Design review of a minibinder against DinB

The target was the bacterial damage-inducible protein DinB, or possibly one domain of it. Its site was a largely helical surface, formed by residues near the start of the chain and a second stretch much further along.

Target sequence: MGRSMTAEMVRTLYRYSAWATARIFQTATRLSPAELASPSGASFSSVRETLVHIMAAQWIWLSRWNGTSPTSMLDPREFPDLASIRARWDQIEADTQRFVATVTDAELAKVVEYRNTRGERWAYPLWQQVVHQVNHATYHRGEVGISRPRVDSRALGPDRGRHAAIRRDRDRRRARQGRRVSQHPR

Starting minibinder, 66 residues: MDFEEAAKEHFKILLKVFKDNEGDFDYKNELETAIEELEYMLEDAKNDGLKEVFKEALKEFKELLK

Structure prediction before any mutation:
């Protein structure tokens, strides 16, 4: 039994995703450059690096759906400020909206192969890759919200424990992205 | 479509996907991820209508984890 998604469901998911991304940018614009680059409670070292990671993941999955398999993520060093991140993300978002505007129910149900950045081959139904990309972005947007610099950024104890837990969860999620299909007979 | 409506539809779609694949190990981590975002969005929300959307979705997603 197929439990695939419709193209209209995918367009709805990405309409929300675009809104949620705009909200974390609005929040990030309230940070000084120093605050943006400051160590945070997230698995990445700063809000800036977390934003680049969300953007890079959106870009790499879109590349895979368009038939290319990049061998590396976007380099955070190329995005030193919000303006550079926004400029690139606007392009990626426009490309994303173009993709979802034309995707079909039949395409969403098909298994699509890609190579991860280590060159390993993976295959998932397209709709499952879409859900995964949307949820990855959702998780890291949540991390931006809880990782904003706070009044007492040098507090000992509990805050550092949260950093470690969050980092491990992110790392597990990245490691699992390409391996789920072998457990999913569809 | 206004944003409250879009958010409601987004989480309704995710909930359907998770329910339709209940018991599949691959989706438990994705469900936990969705819950984490909902908790952030609820804490940050400034609109009462949007807060209710996130509260309802959060309740449904947590129930599904059981």
């Amino acid at each position: 039994m197929g439990r695939s998604m419709t193209a209209e469901m995918v367009r709805t998911l990405y309409r929300y995703s675009a809104w949620a991304t705009a909200r974390i940018f609005q929040t990030a614009t309230r940070l000084s450059p120093a605050e943006l680059a400051s160590p945070s409670g997230a698995s990445f070292s700063s809000v800036r690096e977390t934003l680049v990671h969300i953007m890079a993941a959106q870009w790499i999955w879109l590349s895979r759906w368009n038939g290319t398999s990049p061998t590396s993520m976007l380099d955070p060093r190329e995005f030193p400020d919000l303006a550079s991140i926004r400029a690139r993300w606007d392009q990626i978002e426009a490309d994303t909206q173009r993709f979802v505007a034309t995707v079909t129910d039949a395409e969403l149900a098909k298994v699509v192969e890609y190579r991860n950045t280590r060159g390993e081959r993976w295959a998932y139904p397209l709709w499952q890759q879409v859900v995964h990309q949307v949820n990855h972005a959702t998780y890291h947007r949540g991390e931006v919200g809880i990782s904003r610099p706070r009044v007492d950024s040098r507090a000992l104890g509990p805050d550092r424990g949260r950093h470690a837990a969050i980092r491990r969860d992110r790392d597990r999620r990245r490691a699992r992205q390409g391996r789920r299909v072998s457990q999913h007979p569809r | 479509m206004d944003f409250e409506e879009a958010a409601k539809e987004h989480f309704k779609i995710l909930l359907k996907v998770f329910k339709d694949n209940e018991g599949d190990f691959d989706y438990k981590n994705e469900l936990e991820t969705a819950i984490e975002e909902l908790e952030y969005m609820l804490e940050d929300a400034k609109n009462d209508g949007l807060k209710e959307v996130f509260k309802e979705a959060l309740k449904e997603f947590k129930e599904l984890l059981k």

In the starting model, the binder's first helix lay against target M9, T12, L13, Y16 and W19, while its second ran along target H132, N135, T138, Y139 and G142. Every structure and outcome here was computed, and none was measured.

1. The variant changed L to A at position 14 and was a poorer predicted binder than the starting design, which remained the running best. Binder L14, in the first helix, had rested against target L13, whereas the alanine variant could not be placed reliably on the target. Shortening the side chain probably removed useful hydrophobic packing.

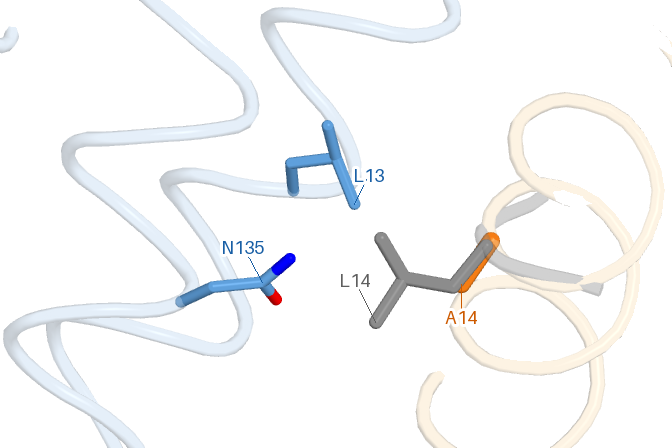
L to A at position 14, overlaid on the earlier pose, with the old side chain gray, the new one orange, and target L13 and N135 blue. Only one of the repeated predictions is pictured each time, with dashes for its possible hydrogen bonds; the text goes by what most predictions agree on, which may be fewer bonds.

2. With Y to L at position 40, computed binding went down, and the change was dropped. The tyrosine, in the second helix, had covered target G142 and G145; with leucine, the binder's placement became uncertain. Glycines leave a shallow surface on a helix, which a shorter, branched side chain may have covered poorly.

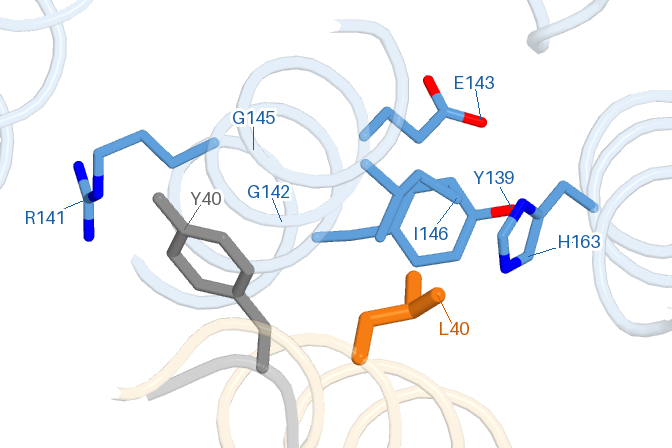
Y to L at position 40, with target Y139, G142, G145 and I146.

3. Changing F to M at position 3 left computed binding about level, so the starting design stood. Both side chains met target W19 from the beginning of the first helix, suggesting that an aromatic ring was not essential there. The binder shifted, losing the packing of its Y27 against target W127 and of its E30 against target H132.

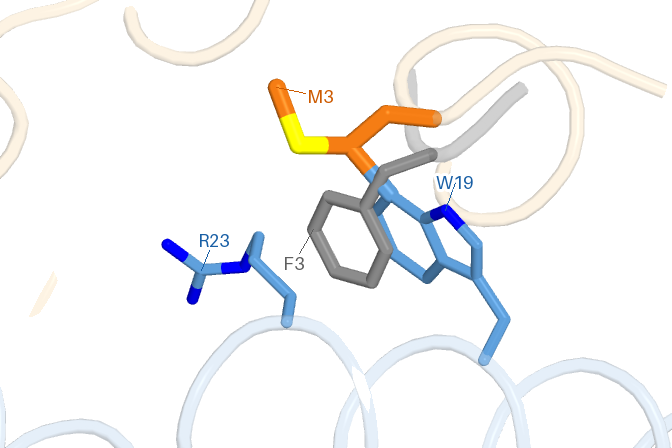
F to M at position 3 beside target W19 and R23, with the old binder overlaid on the new pose.

4. The variant combined F to D at position 3 with L to Y at position 50, and was a far better predicted binder, becoming the running best. Both positions still touched target W19. As the binder moved, its M1 gained a backbone hydrogen bond to target R15 and its D44 a salt bridge to target R148, while its Y27 left target W127. Tyrosine, in a loop, may have offered the tryptophan a broader face, but neither change was tested alone.

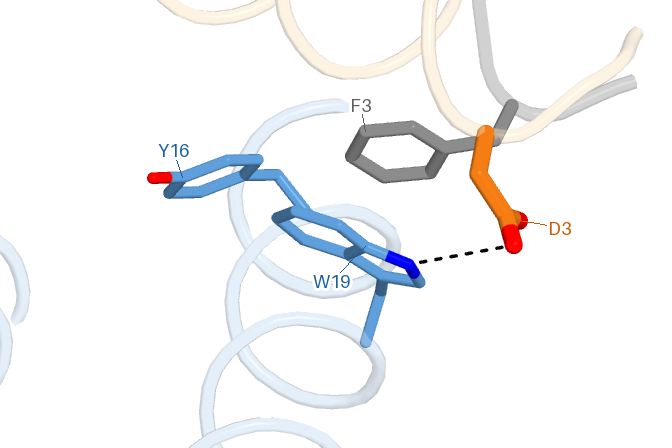
F to D at position 3, with target Y16 and W19.

5. F to V at position 25 made little difference to the modelled interaction and was not kept. Neither residue at this loop position held a steady contact with the target, which may explain the indifference despite a shift in pose.

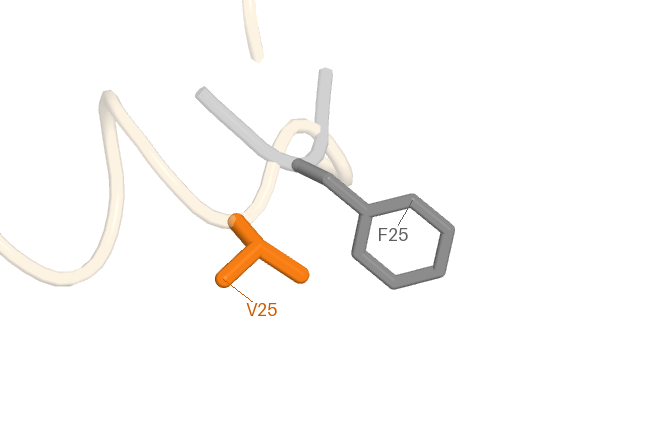
F to V at position 25, with no target residue near enough to draw.

6. Changing L to H at position 14 made the modelled interaction much weaker, and leucine stayed. The leucine had packed against target L13, but histidine yielded no dependable pose. Together with the alanine result, this suggested a need for both bulk and nonpolar character here.

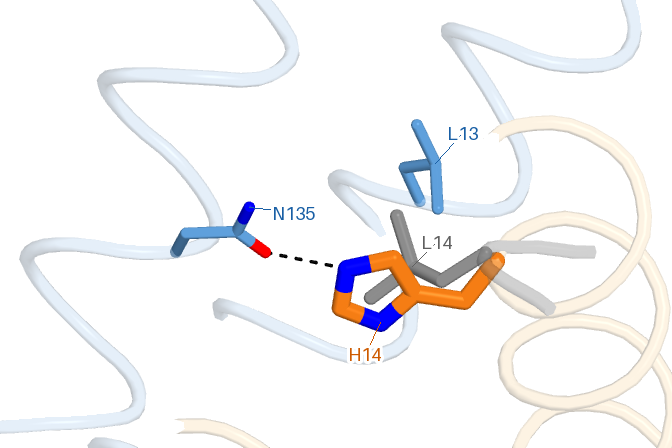
L to H at position 14, with target L13 and N135.

7. The variant changed E to A at position 37, Y to R at position 40 and E to R at position 43. Computed binding went up, and all three second-helix changes entered the running best. Binder A37 kept the packing against target T138 and Y139, without glutamate's hydrogen bond to T138. Position 40 moved from target I146 and R162 to G142 and E143, and position 43 lost its salt bridge to target R150. In the shifted pose, binder M41 reached target T138, while binder D44 lost its salt bridges to target R23 and R148. A closer fit may have outweighed the lost polar contacts, though this variant could not apportion the credit.

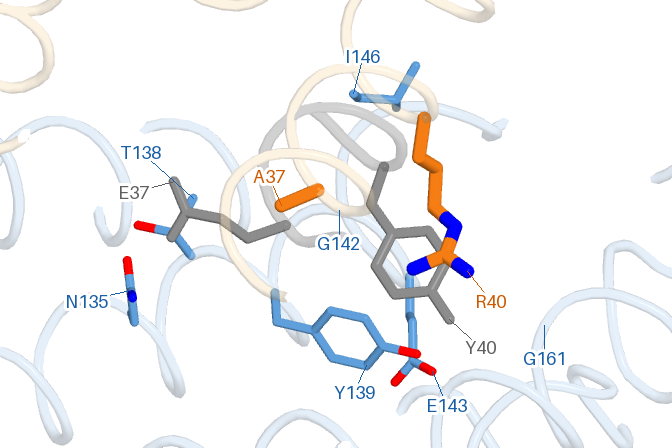
Y to R at position 40 and E to A at position 37, with target T138, Y139, G142 and E143.

8. Pairing Y to S at position 27 with E to D at position 36 gave a comparable predicted binder, and neither change was retained. Position 27, in the second helix, had no lasting target contact before or after. The shorter acid at position 36 still touched target Y139 but no longer hydrogen-bonded to it. The pose adjusted and binder T33 gained a hydrogen bond to target R170, possibly offsetting that loss.

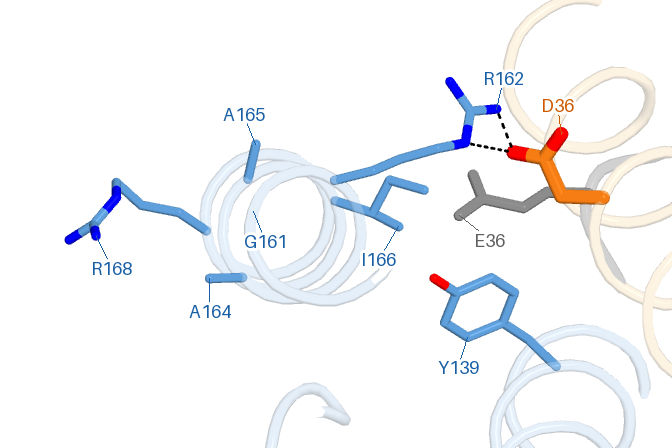
E to D at position 36, with target Y139, R162, I166 and R168.

9. With A to E at position 37, computed binding went down sharply, so alanine remained. Alanine had touched target T138 and Y139, while the restored glutamate touched only T138. The binder shifted: its E30 lost hydrogen bonds to target H132 and N135, and its E36 came off target Y139. This reversal isolated alanine's value in the running best, probably because a small, uncharged side chain let the second helix sit close.

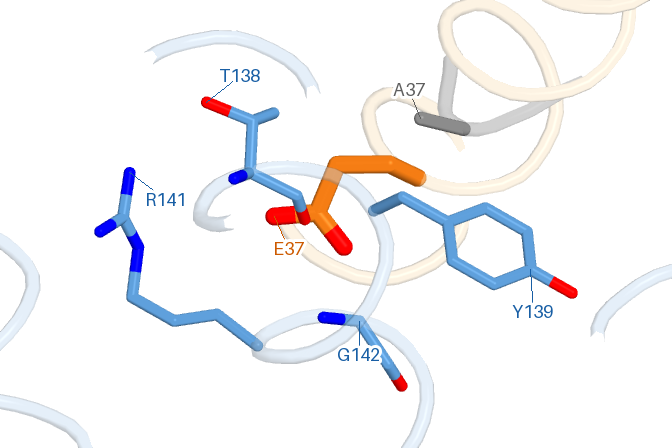
A to E at position 37, with target T138, Y139, R141 and G142.

10. R to E at position 40 was predicted to diminish binding and was set aside. Arginine had lain against target G142 and E143. Glutamate kept the glycine contact but brought a negative charge near target E143, making repulsion a likely cause. The accompanying movement separated binder T33 from target Y139 and gave binder D24 a backbone hydrogen bond to target Q128.

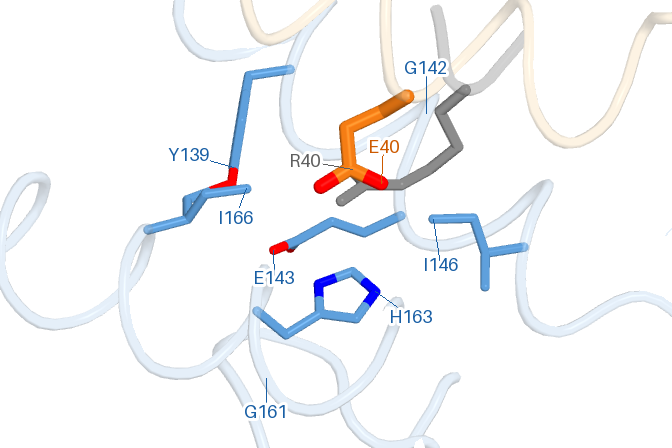
R to E at position 40, with target Y139, G142, E143 and I146.

11. The variant carried A to L at position 7 and D to N at position 44, and the modelled interaction got weaker, leaving the running best unchanged. In the first helix, leucine reached target W19 as well as alanine's partner, target Y16. In the loop, aspartate had only grazed target I146 and S147, whereas asparagine packed against I146 and hydrogen-bonded to the backbone of target G145. The pose shifted, but these added contacts did not explain the decline, and neither change could be singled out.

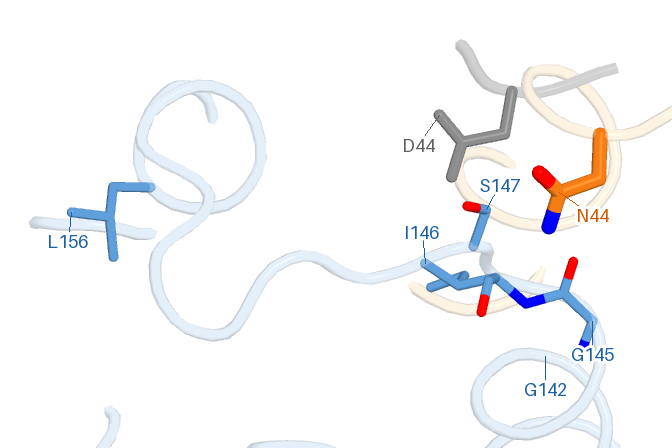
D to N at position 44, with target G145, I146 and S147.

12. Together, I to A at position 13, A to I at position 37 and R to I at position 43 gave a much poorer predicted binder, which was discarded. Binder I13, in the first helix, had spanned target M9, T12 and L13; alanine reached only the last. Binder I37 added target N135 to that position's contacts, and position 43 still had no steady partner. The binder shifted, bringing its A6 onto target W19 but parting its A7, L14 and T33 from target Y16, L13 and Y139, respectively. Lost hydrophobic coverage at position 13, crowding at position 37, or both could have been responsible.

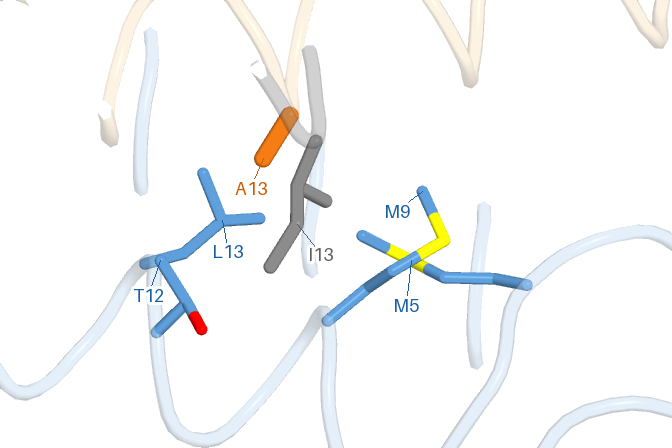
I to A at position 13, with target M5, M9, T12 and L13.

13. H to V at position 10 was predicted to diminish binding greatly, and histidine was kept. From the first helix, it had contacted target L13, Y16 and V134, bridging both stretches of the site. Valine fell short of target V134, and in the altered pose binder A7 lost target Y16. Shorter reach, perhaps with valine's lower tendency to form helices, was a plausible cause.

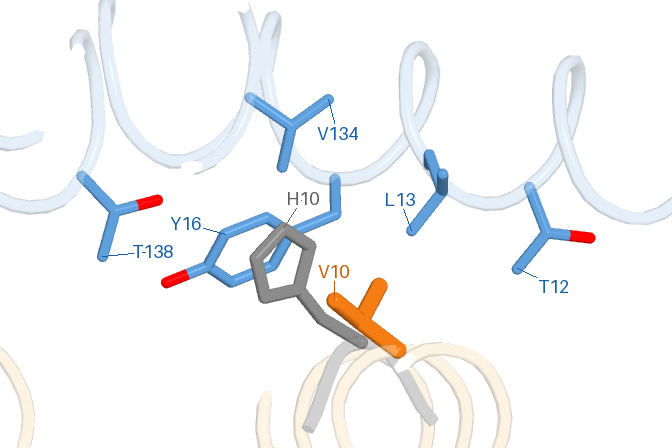
H to V at position 10, with target L13, Y16 and V134.

14. E to K at position 9 was predicted to boost binding and joined the running best. Both residues at this first-helix position leaned on target T12, so the contacts alone did not explain the gain.

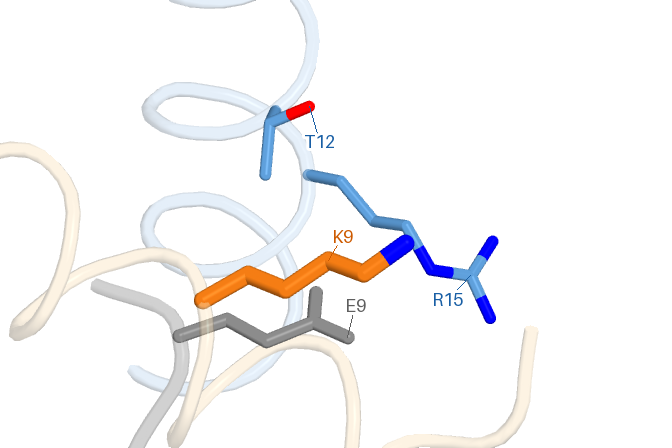
E to K at position 9, with target T12 and R15.

15. With R to M at position 40, the modelled interaction got stronger, and the change was carried forward. In the running best, arginine had touched target G142 and I146; methionine kept both and added target Y139 and E143. Its flexible, unbranched, uncharged chain probably molded to this shallow patch. Hydrophobicity alone seemed insufficient, since leucine had fared worse than tyrosine in the starting design.

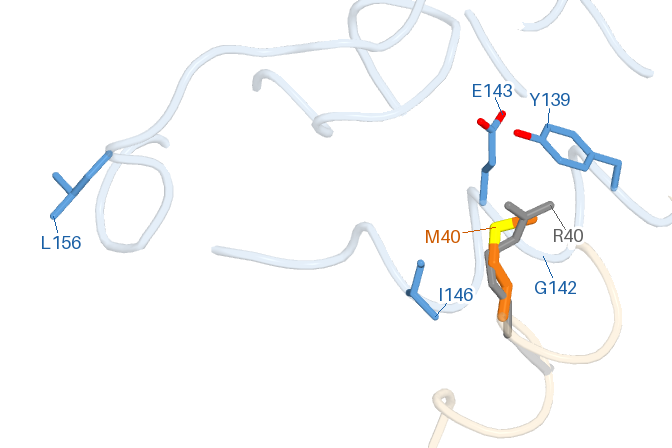
R to M at position 40, with target Y139, G142, E143 and I146.

Variant 15 was the overall best, a far better predicted binder than the start, with a confidently modelled interface. It carried D3, K9, A37, M40, R43 and Y50 in place of the original residues.

Final sequence: MDDEEAAKKHFKILLKVFKDNEGDFDYKNELETAIEALEMMLRDAKNDGYKEVFKEALKEFKELLK

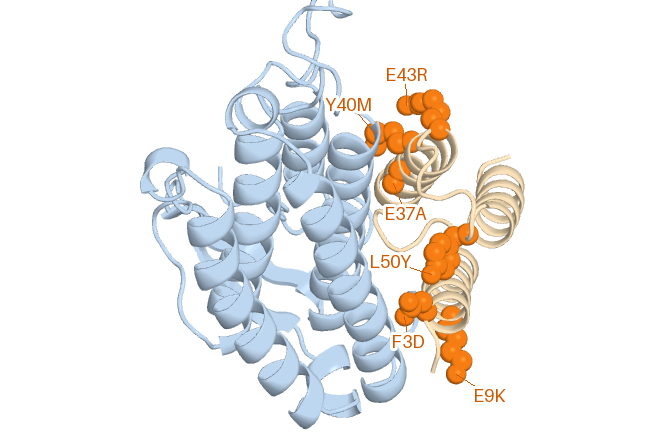
The whole final complex, with the target pale blue, the binder pale orange, and side chains that differ from the start as orange spheres.

For the binder's first helix, the predictions favored a bulky nonpolar L14 against target L13, and H10 with the reach to span target L13, Y16 and V134. Binder I13 covered the neighboring hydrophobic surface, though it was never changed alone, and lysine was preferred to glutamate at position 9. Around target W19, binder D3 and Y50 were favored as a pair.

For the second helix, the predictions favored a small residue at position 37 against target T138 and Y139, and a flexible nonpolar one at position 40 over target G142. Binder E30 supplied hydrogen bonds to target H132 and N135 but was not itself tested. The predictions argued against alanine or histidine at position 14, valine at 10, glutamate at 37 or 40, leucine at 40, and the pairing of binder L7 with N44.